# Nanobody contacts at an arginine-bearing helical site on ribonuclease VapC

The most distinctive residue of this site is an arginine on a helix of the target, ribonuclease VapC from *Brachybacterium nesterenkovii*. Around it lies a mostly nonpolar surface of alanine, leucine, proline and tyrosine. The binder is a nanobody, and both chains are numbered sequentially as shown.

Target sequence: MTAPTDLAVLDASIVIAAQNPAEPLHDRVLSLLDEAAGLPWILHPLTHTELLVLPARAGGADAVARYQGLLTELGIEAAEPDGPADLHRREARVELAELRARTGLKLPDAAVLHLAVGTGALLLTLDERLARAARDEGVEVLGF

Starting nanobody: EVQLVESGGGLVQAGGSLRLSCVASGITFSLDNVAWYRQPPGNERDWVATILGIILLYADSVKGRFTVSRDNAKNTLYLQMNSLEPEDTATYYCWDFERDIWGQGTLVTVSS

Here is the predicted structure of the unmutated complex.
């Protein structure tokens, strides 16, 4: 039985595999996204940044702008400012630090998890360590 | 090692069309992350188009006129250039930006 959630957090591995048919888990990821199709899909700002690296390398600011437009057309948005995981808030930074400390995750993965915990979101990831840590924190996971 | 070779350049009248090819060879090669750049005479290289997996990205200056496609069985990427203008005159390069490998370029000259 699926827990009631009102959005899904995607990590970079999900988006990269979805956009590239040569990725080994491409078809698996499309299936996962279909399972989450009824939810809004959001990215942690660091995940959004990570996804822009290849477009930036390939074609600079113009390619980045085009790629951002395509993410928007697919319904993939960055997390809103002022949300529970907004790191401009001191309390959010303390929460993230504590989460990183107890899970042992590297900071980017801990930040993704922090967003999922704070929003009560379903987490989509292909990263086994992130998935395991998320389940330990009570986050519902699709992927691993 | 991966090698990229562009071909299909030449002289064409304004309003005409050309199709460029970028042929890849090597042990294991995929055309999933390749960009087209062009270098007009006396100028720096400009971005033209990128394949990023299934996503196709085009510079504003070529959108609607140029189309990228690929044939993975032949390890070939194509750049179809329509409605060519003198400003499209350049040496065109393909670039595997994951492996940082450039082709040697093919010259396109568009005359009025």
């Amino acid at each position: 039985m699926t827990a009631p959630t009102d959005l899904a957090v995607l990590d970079a591995s999900i988006v990269i595999a979805a956009q590239n048919p040569a990725e080994p888990l491409h078809d698996r990821v499309l299936s996962l996204l279909d399972e989450a199709a009824g939810l809004p899909w959001i990215l942690h700002p660091l995940t959004h940044t990570e996804l822009l690296v290849l477009p930036a390398r390939a074609g600079g600011a113009d390619a980045v702008a085009r790629y951002q437009g395509l993410l928007t057309e697919l319904g993939i948005e960055a997390a809103e400012p002022d949300g529970p995981a907004d790191l401009h808030r001191r309390e959010a930074r303390v929460e993230l630090a504590e989460l990183r400390a107890r899970t042992g995750l590297k900071l980017p993965d801990a930040a993704v998890l922090h967003l999922a915990v704070g929003t009560g979101a379903l987490l989509l990831t292909l990263d086994e360590r992130l998935a395991r840590a998320a389940r330990d924190e009570g986050v519902e996971v699709l992927g691993f | 090692e991966v090698q990229l070779v562009e071909s299909g350049g030449g002289l064409v009248q304004a309003g005409g069309s050309l199709r460029l090819s970028c042929v890849a060879s090597g042990i294991t090669f995929s055309l999933d992350n390749v960009a087209w750049y062009r270098q007009p005479p006396g100028n720096e290289r400009d971005w033209v188009a990128t394949i990023l997996g299934i996503i196709l990205l085009y510079a504003d200056s070529v959108k609607g006129r140029f189309t990228v496609s690929r044939d993975n069985a032949k390890n070939t990427l194509y750049l179809q250039m329509n409605s060519l203008e003198p400003e499209d005159t350049a040496t065109y390069y393909c670039w595997d930006f994951e492996r940082d490998i450039w082709g040697q370029g093919t010259l396109v000259t568009v005359s009025s």

## The starting interface

The target's Arg66 meets the binder's Asp60 in a salt bridge, while binder Lys63 places a like charge nearby. CDR2 covers the adjoining helices: Leu52 lies against target Pro55 and Tyr67, Ile55 against Gln19, Tyr67 and Leu70, and Leu57 against Ala63, Arg66 and Tyr67. Ile54 pairs backbone to backbone with Gln19. From CDR3, Trp95 and Phe97 reach the helix around Ala58, and in CDR1 Asp32 rests on Asn20.

The structures here are models, and the verdicts come from computed interface scores, not measured affinities. Each mutant is compared with the working design, the best-ranked version so far.

## CDR2 across the helices

The first mutant carries Leu57Glu. Leucine 57, late in CDR2, touches the target's Ala63, Arg66 and Tyr67. The edit is predicted to make the nanobody bind much more weakly, so the working design is unchanged. The model finds no reliable placement for Glu57, leaving no new contacts to read. A likely reason is that a charged side chain gives up the nonpolar contact leucine makes, and the nearby arginine does not make up for it.

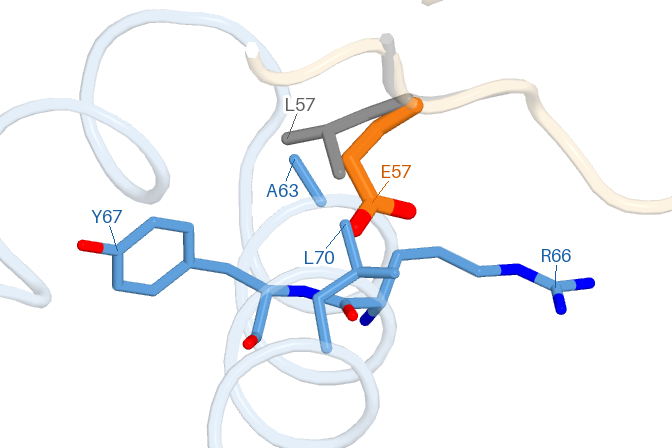
Close-up of Leu57Glu, the variant laid onto the earlier design's pose, near target Ala63, Arg66, Tyr67 and Leu70; the old side chain is gray, the new one orange and the target blue. Throughout, dashed lines are the polar contacts of just the one model drawn; a bond that most other predictions lack is treated as absent in the text.

Next comes Ile55Val, also in CDR2, where isoleucine lies against the target's Gln19, Tyr67 and Leu70. This mutant is predicted to bind more tightly, and Val55 enters the working design. Valine keeps all three contacts, so the contact pattern does not explain the gain; a slightly smaller nonpolar side chain may simply fit better.

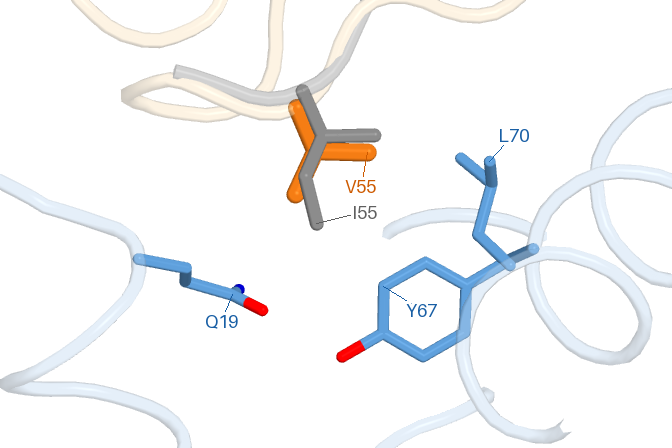
Close-up of Ile55Val near target Gln19, Tyr67 and Leu70.

In the next mutant, Leu52Tyr, the edit falls early in CDR2. Leucine 52 sits on the target's Pro55 and Tyr67. Much weaker binding is predicted, and leucine stays. Tyr52 has no dependable position in the model. The larger aromatic ring may be too bulky for the space leucine fills.

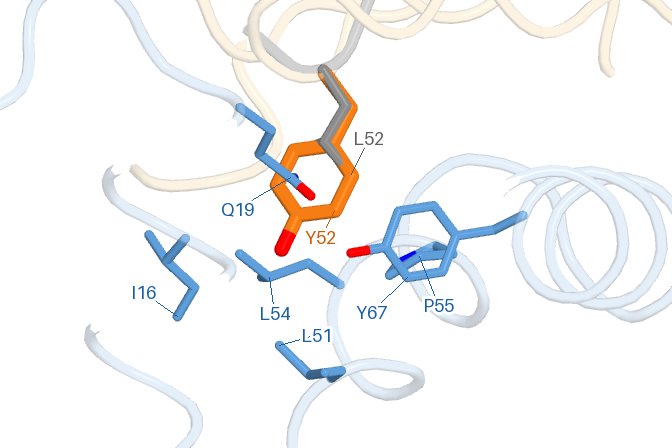
Close-up of Leu52Tyr near target Ile16, Gln19, Leu51, Leu54, Pro55 and Tyr67.

## The CDR3 aromatic

Phe97Gly moves to CDR3. In the working design, phenylalanine 97 lies against the target's Leu54, Arg57 and Ala58, and its backbone hydrogen-bonds to Arg57. The edit is expected to hurt badly, and Phe97 is retained. No trustworthy pose emerges for Gly97. Glycine has no side chain to replace the ring's broad nonpolar contact, which probably accounts for much of the loss.

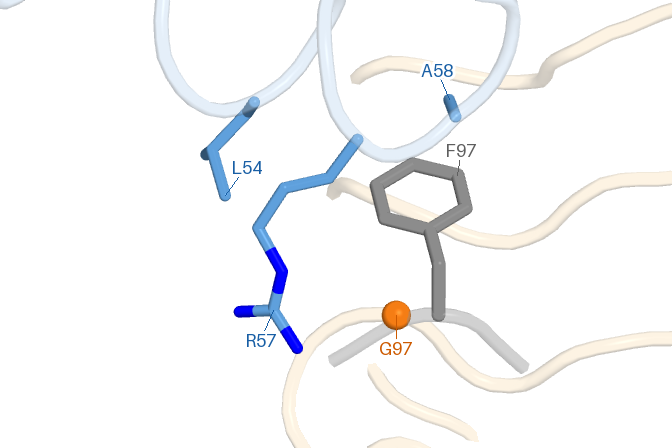
Close-up of Phe97Gly near target Leu54, Arg57 and Ala58.

## CDR1 beside the Asn20 loop

Two edits arrive together: Asp32Leu in CDR1 and Leu52Ile in CDR2. Aspartate 32 makes only slight contact with the target's Asn20 and Ala22, whereas leucine 52 packs against Pro55 and Tyr67. The pair is predicted to bind more tightly, and both edits are carried forward. Leu32 shows no lasting contact with the target; Ile52 keeps Pro55, gains Leu54 and gives up Tyr67. Removing a charge that has no opposite partner nearby may help, but the pair does not show which edit matters.

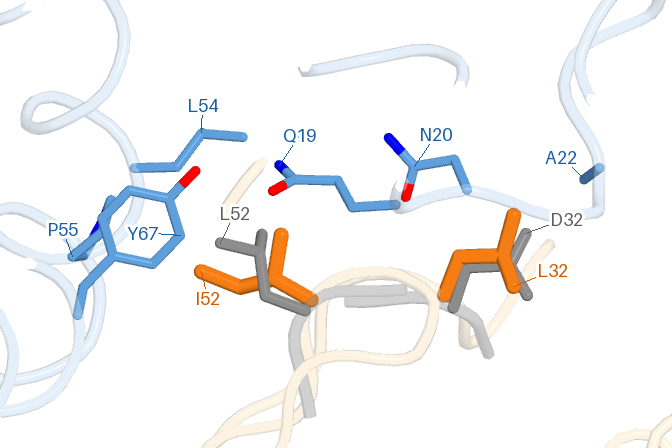
Close-up of Leu52Ile and Asp32Leu near target Gln19, Asn20, Ala22, Leu54, Pro55 and Tyr67.

Leu32Ile then tests the new CDR1 residue alone. Leu32 has no consistent target contact at this stage. The edit is predicted to make little difference, and leucine remains. Ile32 has no settled contact either, which fits an exchange between two nonpolar side chains of equal size.

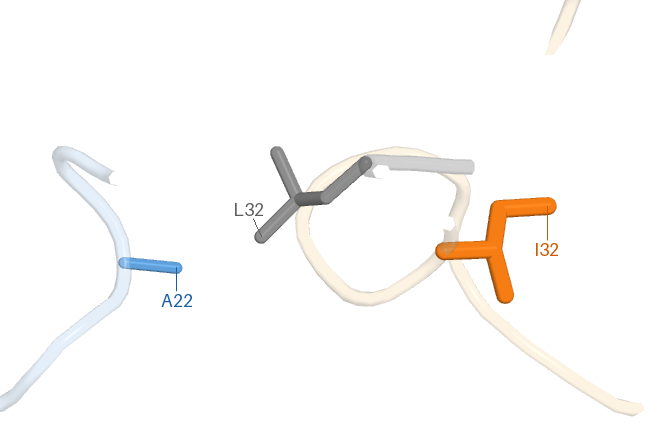
Close-up of Leu32Ile near target Ala22.

The same position next receives Leu32Arg, again replacing a leucine without a steady contact. This mutant is predicted to bind more weakly, and Leu32 stays. Arg32 does graze Asn20 and Ala22, but neither carries a charge to pair with it, a plausible reason why the added contact brings no benefit.

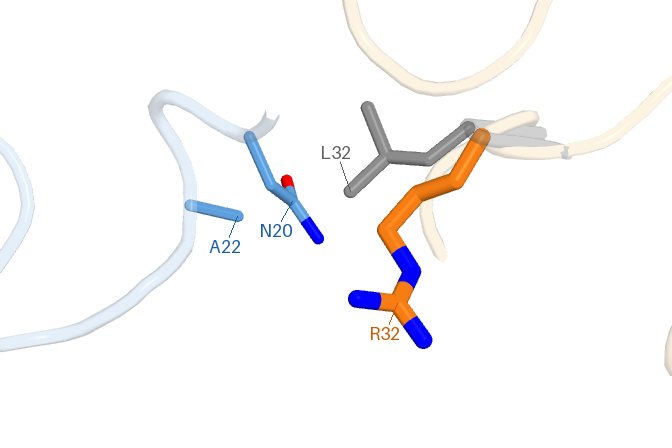
Close-up of Leu32Arg near target Asn20 and Ala22.

Another double mutant joins Leu32Ser in CDR1 to Phe97Trp in CDR3. Leu32 still lacks a regular target contact, while Phe97 rests on Leu54, Arg57 and Ala58. Together the edits are expected to hurt severely, and neither is kept. Neither new residue can be placed with confidence. Tryptophan's greater bulk may crowd the phenylalanine site, though serine's part cannot be separated from it.

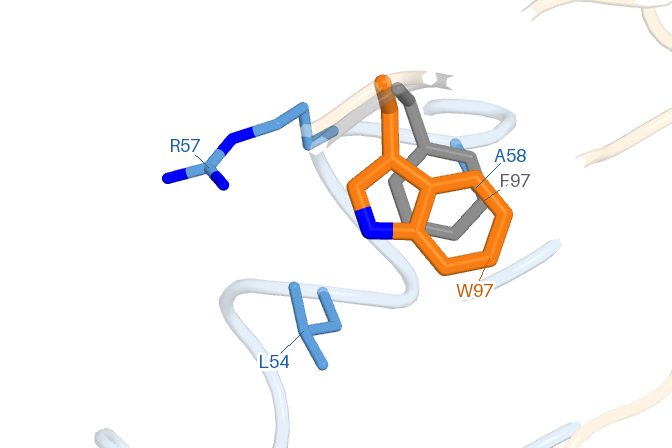
Close-up of Phe97Trp, the variant laid onto the earlier design's pose, near target Leu54, Arg57 and Ala58.

## The CDR2 turn and its base

Gly53Pro falls in CDR2, next to Ile54. Glycine 53 comes only lightly against the target's Gln19, Asn20 and Pro21. Binding is predicted to be far weaker, and glycine is kept. The model gives Pro53 no reliable pose. Proline restricts the backbone where glycine leaves it flexible, so the loop may no longer take the shape it needs.

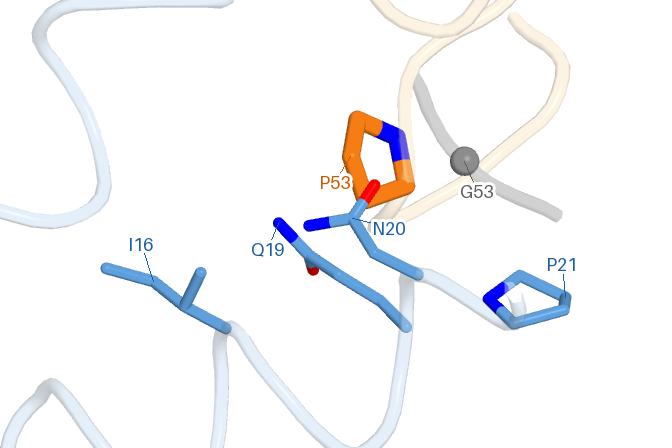
Close-up of Gly53Pro, the variant laid onto the earlier design's pose, near target Ile16, Gln19, Asn20 and Pro21.

Thr50Ile lies at the start of CDR2, where threonine touches the target's Ala58. The edit is expected to help, and Ile50 joins the working design. It holds the same contact with Ala58. Elsewhere, binder Trp47 gains contact with Arg66 and Leu57 with Leu70, while Tyr37 loses its packing on Ala58. A more nonpolar side chain probably suits the alanine surface better.

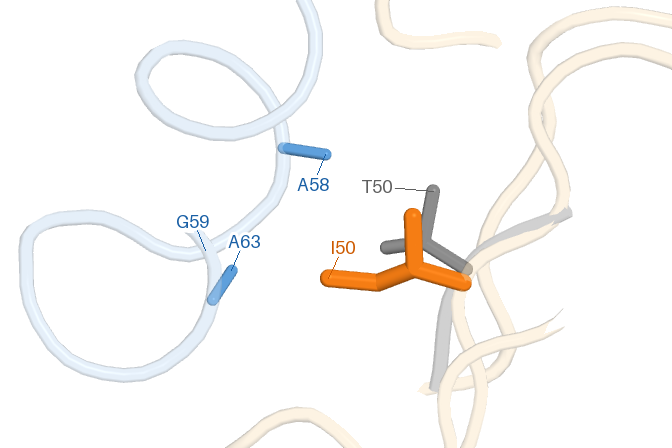
Close-up of Thr50Ile near target Ala58, Gly59 and Ala63.

## The outer edge of CDR3

Arg99Lys changes a CDR3 residue that has no stable contact with the target. It is predicted to leave binding about the same, and arginine stays. Lys99 also makes no steady contact, although the backbone of Phe97 now hydrogen-bonds to Arg57. The edit keeps the positive charge and sits away from the interface, consistent with its small effect.

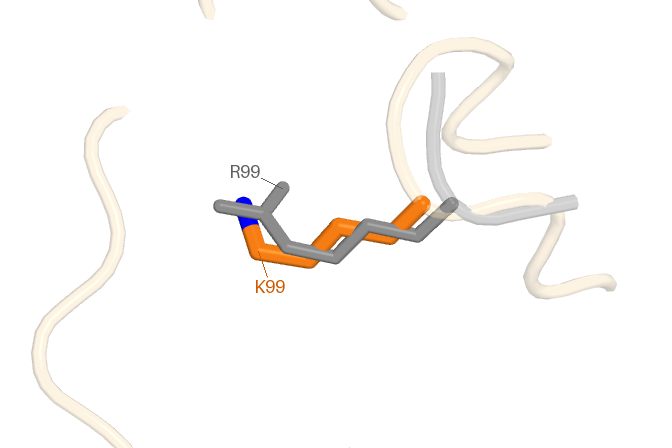
Close-up of Arg99Lys, with no target residue close enough to be drawn.

## Returning to the target's Gln19–Ala22 loop

One mutant combines Leu32Asp in CDR1 with Ile54Leu in CDR2. In the current model Leu32 packs against the target's Ala22, and Ile54 pairs with the backbone of Gln19 while touching Gln19 and Pro21. The combination is predicted to bind more weakly, so both original residues stay. Asp32 turns to Asn20, and Leu54 preserves every contact of Ile54. The restored, unpaired charge is a possible cause, but the edits are not tested apart here.

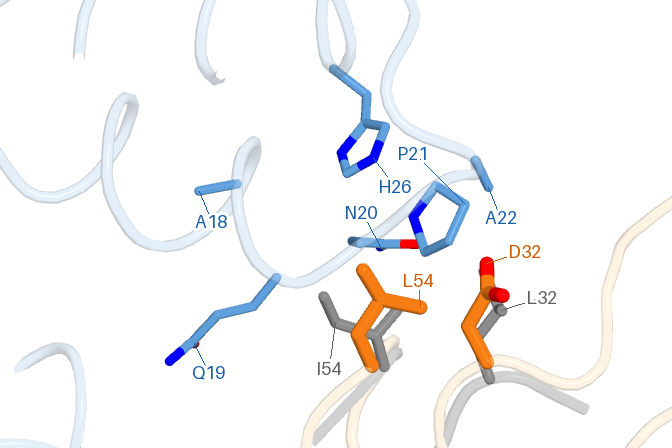
Close-up of Ile54Leu and Leu32Asp near target Ala18, Gln19, Asn20, Pro21, Ala22 and His26.

Two neighbors in CDR2 change in Ile54His with Val55Phe. Ile54 has the Gln19 and Pro21 contacts just described, and Val55 lies against Gln19 and Tyr67. This mutant is expected to hurt, and neither edit is adopted. His54 keeps the backbone pairing and Pro21 but loses its packing on Gln19; Phe55 adds Leu70 and Leu74. More contacts, then, do not bring a better prediction. The larger ring at 55 may fit poorly, but the histidine could equally be responsible.

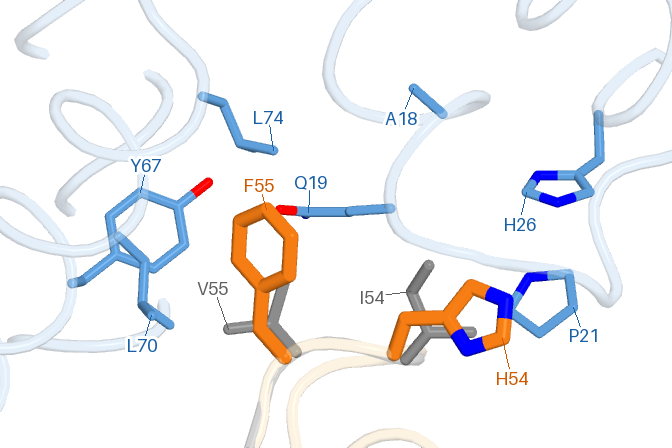
Close-up of Val55Phe and Ile54His near target Ala18, Gln19, Pro21, His26, Tyr67, Leu70 and Leu74.

Gly53Arg and Tyr58Pro form another CDR2 pair. Gly53 lightly meets Gln19, while the backbone of Tyr58 hydrogen-bonds to Arg66. The prediction is for much weaker binding, and both residues are retained. Neither replacement has a well-supported position. Arginine adds bulk and charge at a glycine, and proline constrains the backbone; either could contribute.

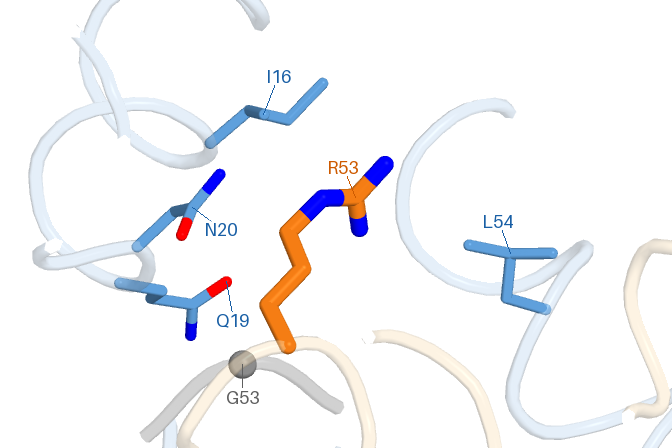
Close-up of Gly53Arg near target Ile16, Gln19, Asn20 and Leu54.

Phe29Tyr lies in CDR1, at a residue without a firm target contact. No real change in binding is predicted, and phenylalanine stays. Tyr29 remains clear of the target too, so a modest gain in polarity there has little to act on.

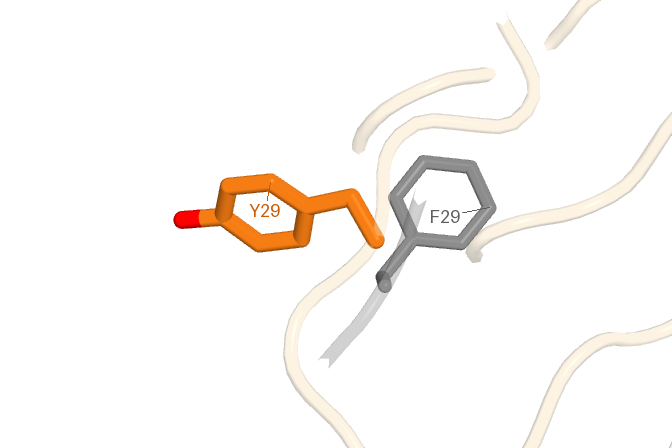
Close-up of Phe29Tyr, with no target residue close enough to be drawn.

Leu32Ile returns, now with Asn33Asp beside it in CDR1. Leu32 packs on Ala22, and Asn33 just reaches Leu54. The pair is predicted to bind more weakly and is not carried forward. Ile32 makes only light contact with Asn20 and Ala22, while Asp33 still just reaches Leu54. A new negative charge beside a nonpolar leucine may be unfavorable. Leu32Ile alone made little difference earlier, but in a different background, so the blame remains uncertain.

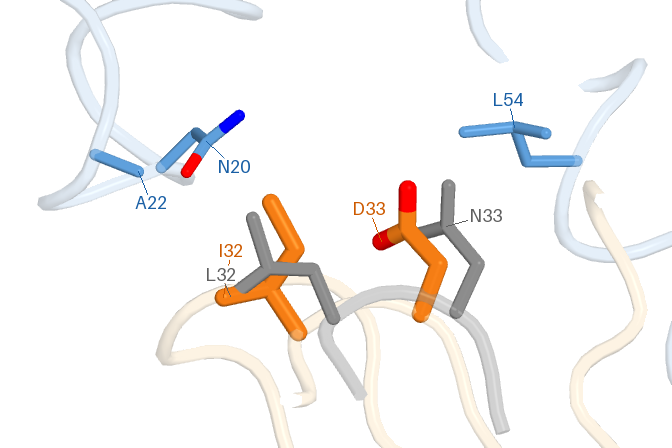
Close-up of Leu32Ile and Asn33Asp near target Asn20, Ala22 and Leu54.

The next pair is Leu32Phe in CDR1 and Ile52Arg in CDR2. Leu32 touches Ala22; Ile52 packs on Leu54 and Pro55. Together they are expected to hurt greatly, and the working design keeps both residues. The model places neither side chain dependably. Arginine's charge is a poor match for the leucine and proline that Ile52 covers, though phenylalanine's share is unknown.

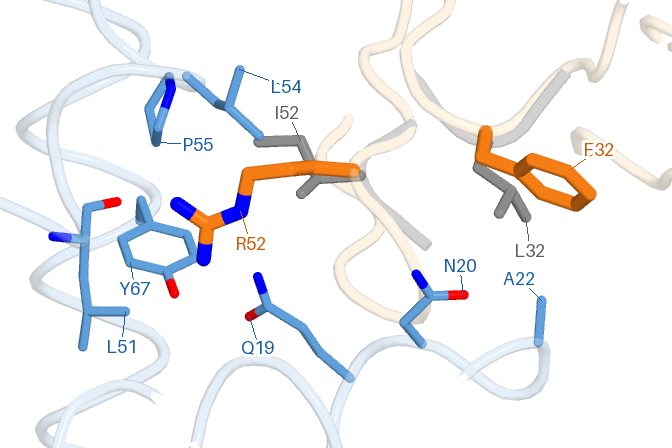
Close-up of Ile52Arg and Leu32Phe, the variant laid onto the earlier design's pose, near target Gln19, Asn20, Ala22, Leu51, Leu54, Pro55 and Tyr67.

## CDR3 at position 99

Arg99Leu revisits the CDR3 residue that lacks a steady target contact. The mutant is predicted to bind about as well as the working design, which stays as it is. Leu99 also stands apart from the target, and again the backbone of Phe97 gains a hydrogen bond to Arg57. Losing the charge appears to matter little at a position outside the contact surface.

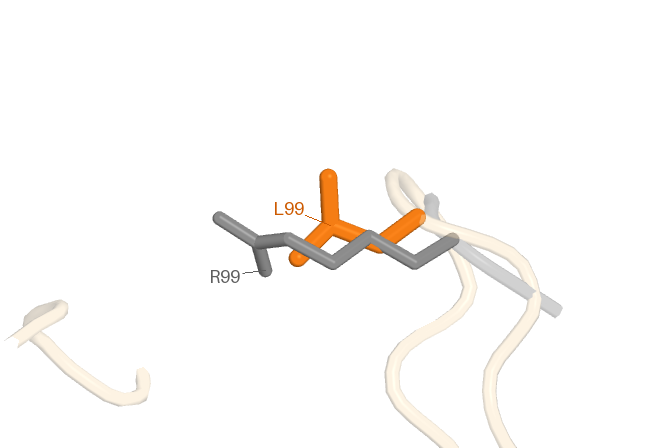
Close-up of Arg99Leu, with no target residue close enough to be drawn.

## The final complex

The best design differs from the start by Asp32Leu, Thr50Ile, Leu52Ile and Ile55Val. It is predicted to bind much more tightly than the starting nanobody, with moderate confidence in the modelled interface.

Final nanobody: EVQLVESGGGLVQAGGSLRLSCVASGITFSLLNVAWYRQPPGNERDWVAIIIGIVLLYADSVKGRFTVSRDNAKNTLYLQMNSLEPEDTATYYCWDFERDIWGQGTLVTVSS

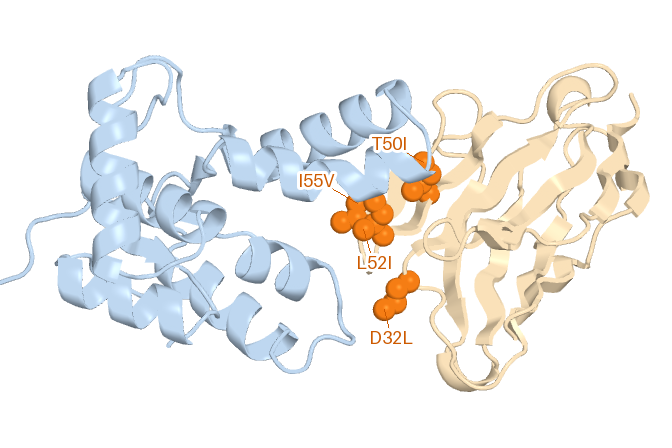
The whole final complex, with the target pale blue, the binder pale orange and the side chains that differ from the start shown as orange spheres.

## What this target wants from a binder

The predictions favor a compact, nonpolar CDR2 over the target's helices. Position 50 favors isoleucine over threonine against Ala58, and position 55 favors valine over isoleucine near Gln19 and Tyr67. Leucine at 57 covers Arg66, Tyr67 and Leu70, and glutamate is a poor substitute. At 52, tyrosine is strongly disfavored; isoleucine and arginine were tried only in pairs, which lean toward the former beside Leu54 and Pro55.

In CDR3, Phe97 covers Leu54, Arg57 and Ala58. Glycine there is strongly disfavored, and tryptophan fares badly in a pair. Trp95 adds contact with Ala58 but is untested. Position 99 tolerates lysine or leucine.

At 32, leucine and isoleucine look interchangeable when tested alone, and arginine is worse. Aspartate looks unhelpful, but only from paired edits. Position 53 favors glycine, with proline clearly disfavored. Ile54 keeps its backbone pairing with Gln19 even when replaced, so the weaker predictions for its paired edits have no certain cause.

Around Arg66, the final model retains the salt bridge from Asp60 and the backbone hydrogen bond from Tyr58. Keeping both is sensible, although Asp60 was never varied and Tyr58 changed only alongside Gly53. The main things to avoid are charge or excess bulk in the nonpolar CDR2 contacts and a rigid residue at its glycine.